A histidine wedged between prolines marked this site on the probable Fe(2+)-trafficking protein. It sat in a proline-rich loop beside a stretch of helices, and a 122-residue nanobody lay across both.

Target sequence: MTETFNPQANTVFCRKYQQDLPKMPHPPFPNKIGQGLQETVSDKAWKEWLEHQTMLINENHLSMMDPEAKKFLTEQRDKFMDNQDYERPQGWTPENKG

Starting nanobody: QVQLVESGGGSVQPGESLRLSCQASGRVFEIFTAAWYRQAPGKQRELVARIDISGDTEYGDSAWGRFTISRDNTRNTVYLQMTSLNVEDTAVYYCNGEIWLESDGDLTFQYWGRGTQVTVSS

The two are predicted to dock like this:
């Protein structure tokens, strides 16, 4: 077994920043979707997403026991990584359909 | 559900050492990235040290050369060994973790501890 240094193996072409940046040292969760994120999202973009996710949870008073909140967060993650219009729904929550 | 609990803080004199511990409680499946941050009175919270699951580390400017972060994955515990402490190291030290729970599926979250006070004074 050879553990050779390879600079390209330590970077990914980051979907958010459209450039080669340091890759995440591990998938963010242990499944095929997590592996796919590791191969397409830089460590920098992932950490920024985690901070953005916290703001979405706080601003929208999301409950992590609510499957609709989890669905909303995964959809917002994809928009965030593609630099699409992602929502900051003020006064809207999954529990309050008003 | 997940709680990060810091310990090991206290009052010491300049030049002394402290070891902080942060233990994750609950049904944690995987801690991917763990970090120590600190916040001194009137200052913004700053990174002290970070360690990923492979053991690679990153240190903030204030910690460089004096502090060592390490982890014990079997105990879900992260440590910060602080040496050569000085008055500027006085702060509340916070543990932060990027933690995946099996029940979370395709989501990973950051968690924060409540902090532990470190005071360095002569």
């Amino acid at each position: 077994m050879t553990e050779t240094f390879n600079p390209q193996a330590n970077t990914v072409f980051c979907r958010k920043y459209q450039q080669d940046l340091p890759k995440m040292p591990h998938p963010p969760f242990p499944n095929k979707i997590g592996q796919g994120l590791q191969e397409t999202v830089s460590d920098k973009a992932w950490k920024e997403w985690l901070e953005h996710q916290t703001m979405l949870i706080n601003e929208n008073h999301l409950s992590m026991m609510d499957p609709e909140a989890k669905k909303f967060l995964t959809e917002q993650r994809d928009k965030f990584m593609d630099n699409q219009d992602y929502e900051r729904p003020q006064g809207w929550t999954p529990e309050n359909k008003g | 559900q997940v709680q990060l609990v810091e310990s090991g803080g206290g009052s010491v004199q300049p030049g002394e050492s402290l070891r902080l511990s942060c233990q994750a409680s609950g049904r944690v499946f995987e801690i991917f990235t763990a970090a120590w941050y600190r916040q001194a009175p009137g200052k913004q919270r700053e990174l002290v040290a970070r360690i990923d699951i492979s053991g690679d580390t990153e240190y903030g400017d204030s910690a460089w050369g004096r502090f060592t972060i390490s982890r014990d994955n079997t105990r879900n515990t992260v440590y910060l060994q602080m040496t050569s402490l000085n008055v500027e190291d006085t702060a509340v030290y916070y543990c932060n973790g990027e933690i995946w729970l099996e029940s979370d599926g395709d989501l990973t979250f950051q968690y924060w501890g409540r902090g532990t006070q470190v005071t360095v004074s002569s």

Every structure and outcome here was computed, with designs judged at their predicted interface and nothing measured. Residues are numbered sequentially along each chain, without an antibody numbering scheme.

At the start, the binder's CDR1 and CDR2 loops gathered around that histidine, the target's H26, while CDR3 reached from the target's P28 and F29 to its helices. A script chose the edits, applying each set to the best design so far, called the baseline.

The design bearing T108I, in CDR3, was predicted to perform like the baseline. Threonine had hydrogen-bonded to the backbone of the target's P28. Isoleucine, with no hydroxyl, rested against the target's F29 instead and kept the backbone bond to its Q53. The new packing may have offset the lost bond, though contacts also shifted elsewhere. The edit was left behind.

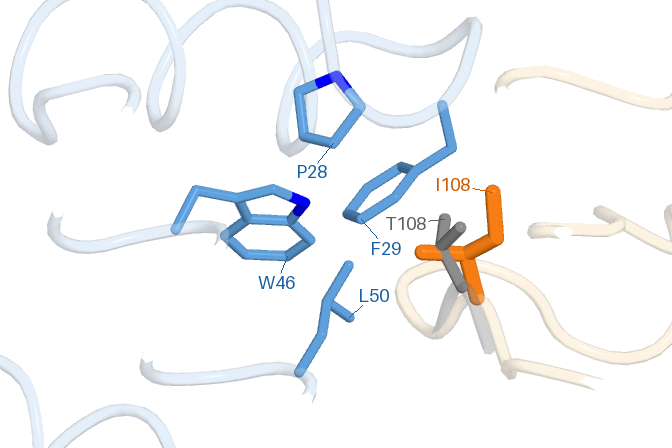
T108I beside the target's P28, F29, W46 and L50, with the old side chain gray, the new one orange and target residues blue. Here and below, any dashes link polar atoms that lie close in one sampled model; the text follows the consensus of the predictions, so the two can differ.

The predicted consequence of D52Y, in CDR2, was preserved binding. Aspartate had touched the target's P25, and the larger tyrosine reached its H26 too. Elsewhere, contacts came and went, and the losses included the salt bridge from the binder's D104 to the target's K70. These changes may have cancelled out, and the starting design remained the baseline.

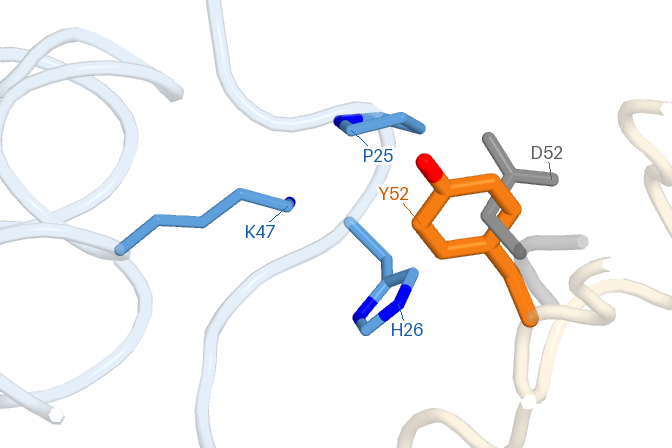
D52Y beside the target's P25, H26 and K47.

D104N, in CDR3, was classed as sharply reducing predicted affinity. Aspartate had paired with the target's positively charged K70, and with neutral asparagine the binder could not be placed reliably. Losing the charge is a tempting explanation, but the previous design had shed the same salt bridge at no net cost, so that contact alone did not explain the drop.

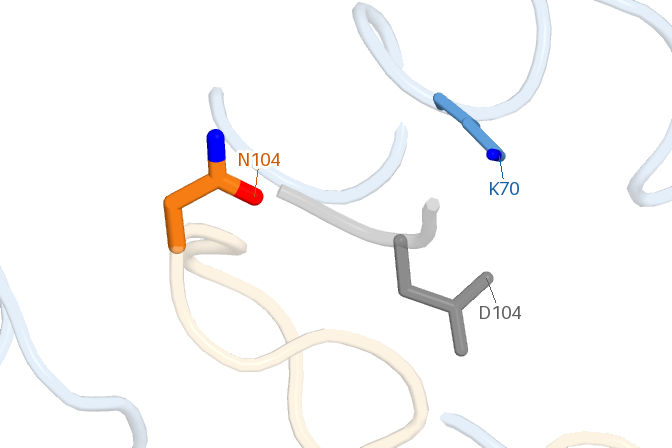
D104N, laid onto the earlier design's pose, beside the target's K70.

F29S+F32L+D52Y, spanning CDR1 and CDR2, was flagged in the prediction as probably tighter than the baseline. The binder's F29 had only grazed the target's P30, and serine made no lasting contact. Leucine at 32 kept the packing against the target's H26 and P28 and added a backbone hydrogen bond to H26. Tyrosine at 52 again covered the target's P25 and H26, but now also hydrogen-bonded to its D43 and K47.

Since D52Y alone had been neutral, the smaller CDR1 side chains may have let the tyrosine settle differently, though no single edit could take the credit. All three were carried forward as the new baseline.

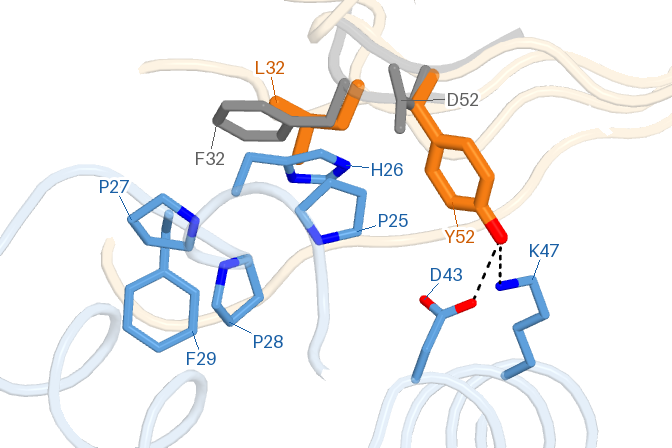
F32L and D52Y beside the target's P25 to F29 loop, D43 and K47.

With L32P+I53F+G105E, one edit in each CDR, predicted binding went far down. Proline, which has no backbone NH, lost the bond to the target's H26 and only brushed its P28. Phenylalanine at 53 lay against the target's P27 in place of H26, while glutamate at 105 gained a backbone bond to its N31. A looser hold on the histidine was a plausible cause, but the edits were not separated.

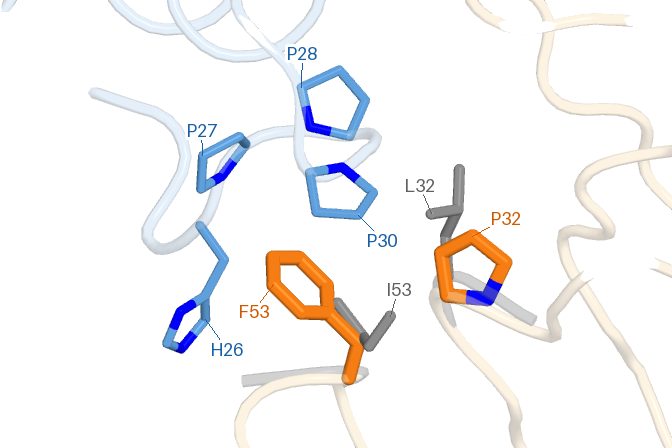
L32P and I53F near the target's H26, P27, P28 and P30, with the old binder laid onto the new pose.

The design bearing L107M, in CDR3, matched the baseline in predicted binding. Leucine had leaned on the target's K70 and L73, and methionine kept both while reaching its T74. This helical patch seemed content with either hydrophobic side chain, and leucine stayed.

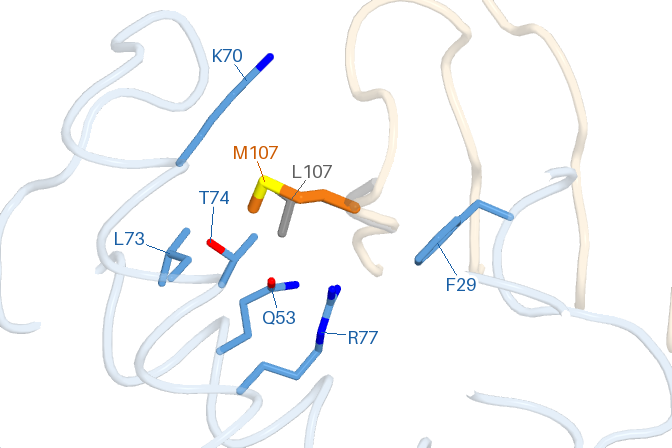
L107M among target residues including K70, L73, T74 and R77.

The computed consequence of E98D, in CDR3, was weakened binding. Glutamate and aspartate both lay against the target's L50, so the contacts did not explain the loss. Aspartate has the same charge on a chain one carbon shorter, which suggested that reach or placement of the charge mattered.

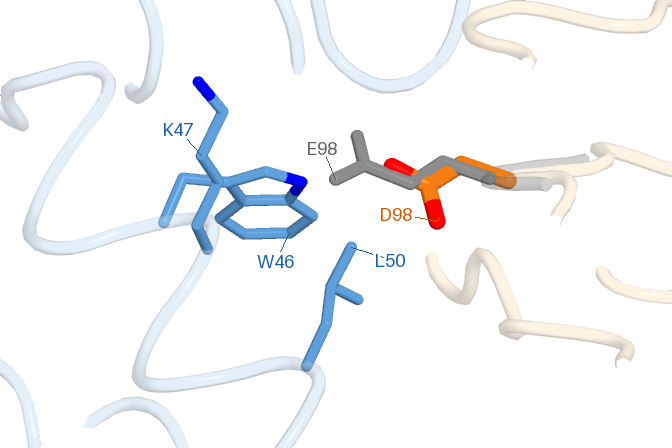
E98D beside the target's W46, K47 and L50.

I53L, in CDR2, was classed as neutral for predicted affinity. Both isomers nestled against the target's H26, although the binder's neighbouring Y52 lost its own contact with that histidine. The position of the side chain's branch apparently mattered little, and the baseline kept isoleucine.

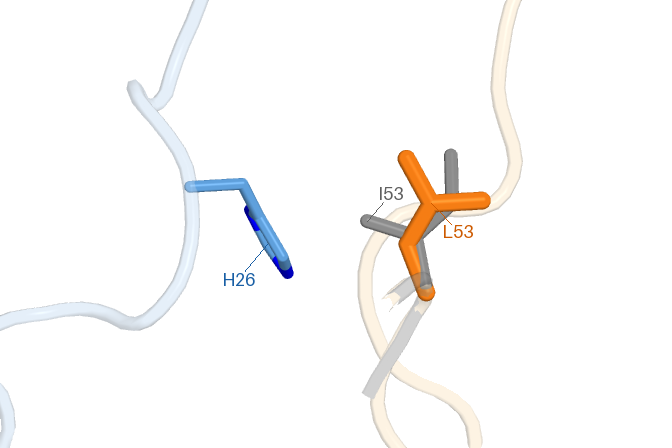
I53L beside the target's H26.

Y52D+D56E+E98D, across CDR2 and CDR3, was flagged as probably far looser in modelled binding. Aspartate at 52 still touched the target's P25 and H26 but gave up the hydrogen bonds to its D43 and K47. Binder position 56 lost a faint contact with the target's P25, and 98 stayed on its L50. E98D had already hurt alone, so the larger drop suggested an added cost from the CDR2 edits.

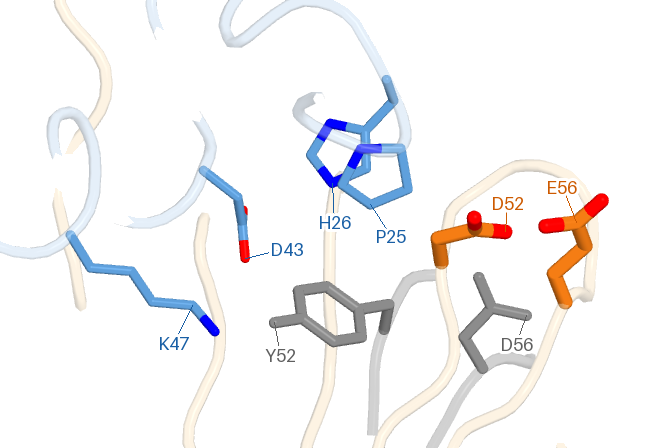
Y52D and D56E near the target's P25, H26, D43 and K47.

With Y52E on the binder, predicted binding went down. Glutamate stayed against the target's P25, hydrogen-bonded to its H26 and formed a salt bridge with its K47. However, the tyrosine's packing on H26 and its bond to the target's D43 were gone. A hydroxyl can both donate and accept hydrogen bonds, which may suit a neighbouring acid and base better than another negative charge does.

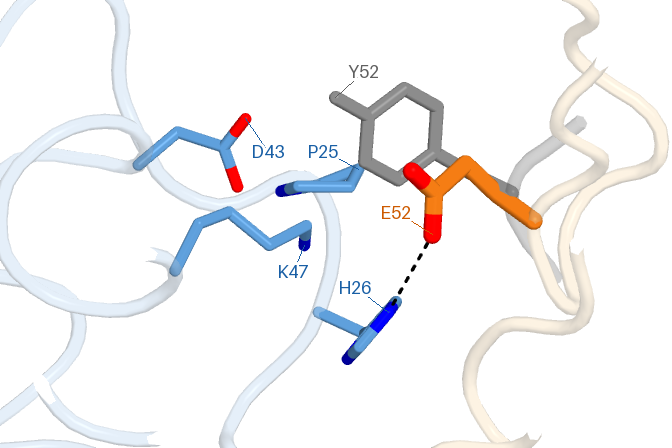
Y52E beside the target's P25, H26, D43 and K47.

The design bearing F109H, in CDR3, was predicted to do about as well as the baseline. Phenylalanine had spread across the target's Q53, I57, M64 and L73, whereas histidine retained only M64. The contacts did not explain why so little changed, though a flat ring may have been enough here. Phenylalanine remained in the baseline.

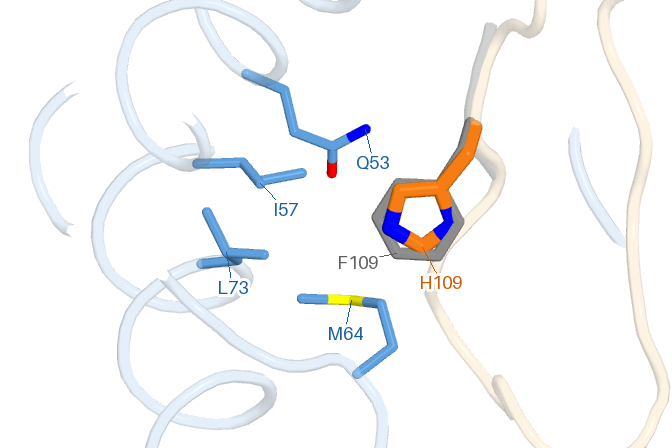
F109H among the target's Q53, I57, M64 and L73.

The predicted consequence of T33V, in CDR1, was strengthened binding. Threonine had hydrogen-bonded to the target's H26, and valine, with a methyl in place of the hydroxyl, merely skimmed it. The binder's L32 also lost its backbone bond to H26, while its S54 came to rest on the target's P25.

Those contacts gave no clear reason for a gain. One possibility is that the hydroxyl cost more to pull out of water than its bond repaid. T33V was carried forward into the baseline.

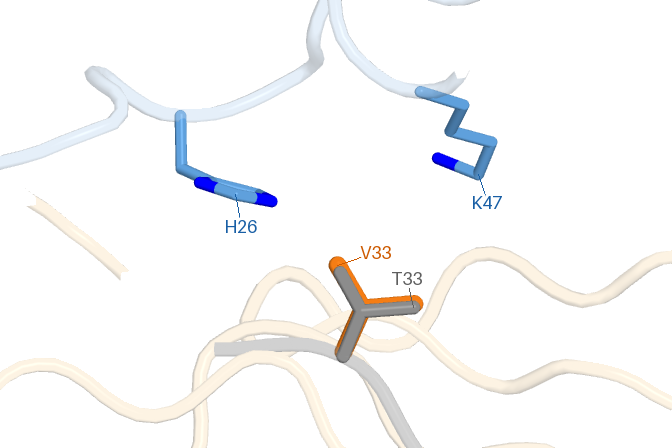
T33V beside the target's H26 and K47.

D56M+E98V+F109S, in CDR2 and CDR3, was classed as greatly reducing predicted affinity. Methionine settled on the target's P25, and valine kept the contact with its L50. Serine hydrogen-bonded to the target's Q53 but surrendered the ring's packing on I57, M64 and L73. The binder's R50 and Y52 also came away from the target's K47 and D43, respectively. Removing the ring may have been costly, but any of the edits could have contributed.

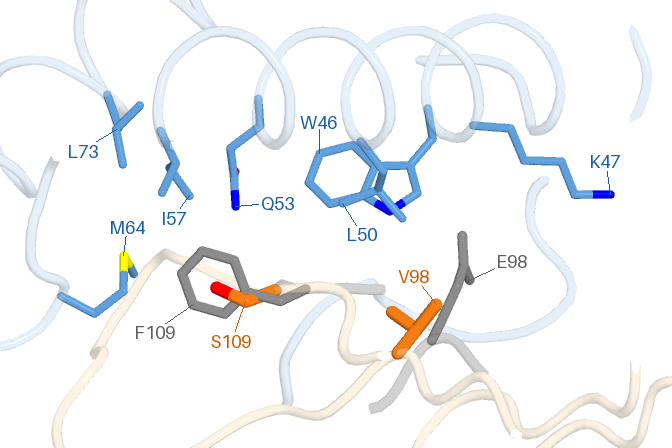
F109S and E98V among target residues including L50, Q53, I57, M64 and L73.

L32M+D106I+T108Y, in CDR1 and CDR3, was flagged by the prediction as probably much looser than the baseline. No dependable pose emerged, so only the old contacts offered clues. The binder's L32 had rested on the target's H26 and P28. Its D106 had hydrogen-bonded to the target's N31 and, through its backbone, R77, while its T108 had bonded to the target's P28 and Q53. Bulkier replacements may have disrupted that polar network, although isoleucine had been tolerated at 108 earlier.

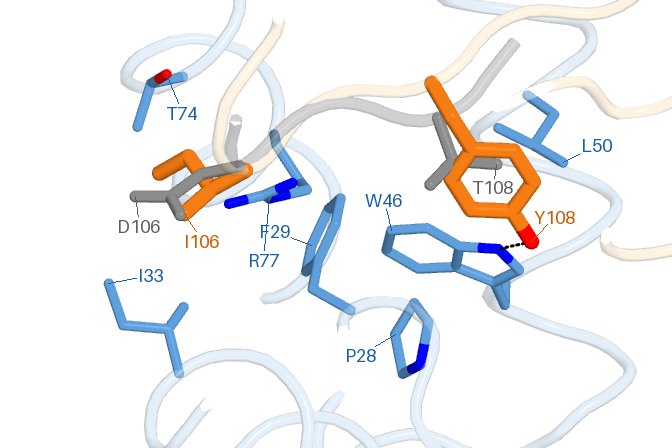
T108Y and D106I among target residues including P28, F29, I33 and R77.

With L32E+S103L+G105F, also in CDR1 and CDR3, predicted binding fell steeply. Glutamate made only glancing contact with the target's H26, P27 and P28. Leucine at 103 lost serine's backbone bond to the target's K70, and phenylalanine at 105, like the glycine before it, hardly met the target. A charge may be a poor match for the largely nonpolar proline loop, but its share of the loss could not be isolated.

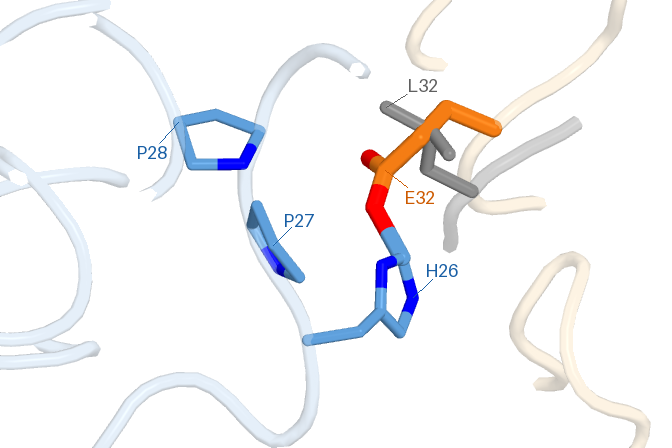
L32E beside the target's H26, P27 and P28.

The design bearing S103T, in CDR3, performed like the baseline in the prediction. Threonine kept the hydrogen bond to the target's K70. That bond ran through the binder's backbone, which probably explained why an extra methyl made so little difference. Serine stayed.

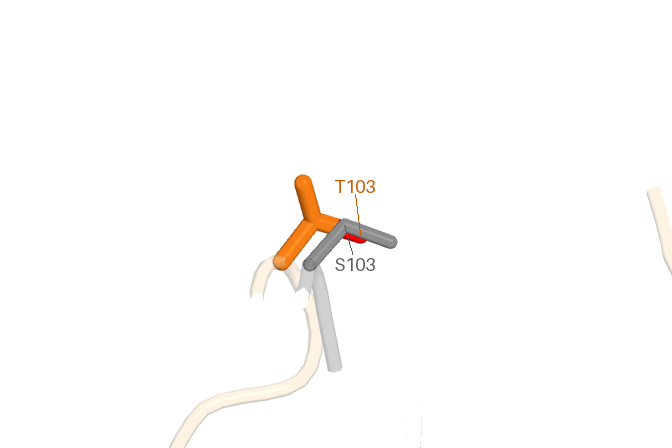
S103T, with no target residue close enough to be drawn.

The expected consequence of I53V, in CDR2, was preserved binding. Valine sat against the target's H26 as isoleucine and leucine had, suggesting that a modest aliphatic side chain was sufficient. The edit was not adopted.

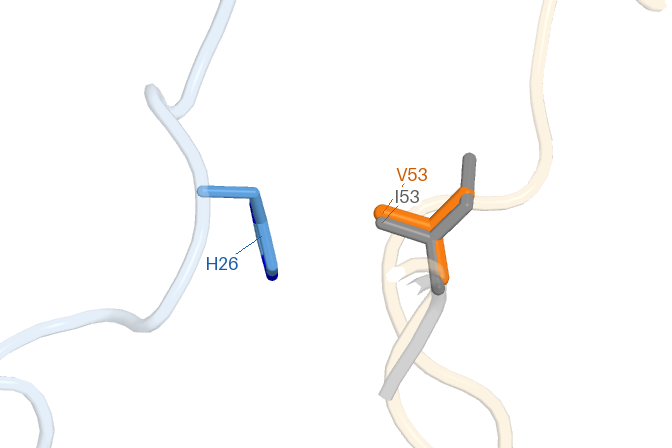
I53V beside the target's H26.

The best design overall carried F29S+F32L+T33V+D52Y. It was predicted to bind far better than the starting nanobody, and its interface was modelled with confidence.

Final nanobody: QVQLVESGGGSVQPGESLRLSCQASGRVSEILVAAWYRQAPGKQRELVARIYISGDTEYGDSAWGRFTISRDNTRNTVYLQMTSLNVEDTAVYYCNGEIWLESDGDLTFQYWGRGTQVTVSS

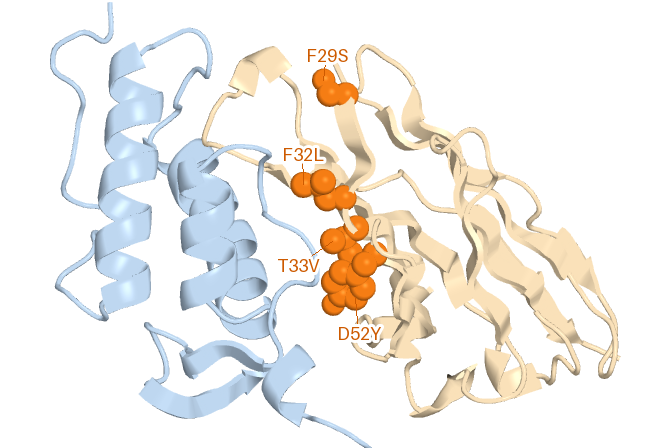
The whole final complex, with the target pale blue, the binder pale orange and the side chains that differ from the start as orange spheres.

Around the target's H26 and its flanking prolines, the predictions favored aliphatic binder side chains: leucine at 32, valine over threonine at 33, and isoleucine, leucine or valine at 53. Alongside the binder's S29 and L32, they favored tyrosine at 52, with its ring on the target's loop and hydrogen bonds to the target's D43 and K47. An acid in place of that tyrosine fared worse, as did combinations that put proline or glutamate at 32.

In the binder's CDR3, the predictions favored keeping glutamate over aspartate at 98 and aspartate over asparagine at 104. The binder's W100 and D106 both lay against the target's F29, though the first was never edited and the second never alone. There was room for serine or threonine at 103, leucine or methionine at 107, threonine or isoleucine at 108, and a phenylalanine or histidine ring at 109. Combinations that removed that ring, or added bulk at 103 and 105 or at 106 and 108, were the ones to avoid, even though no single edit in them could be blamed.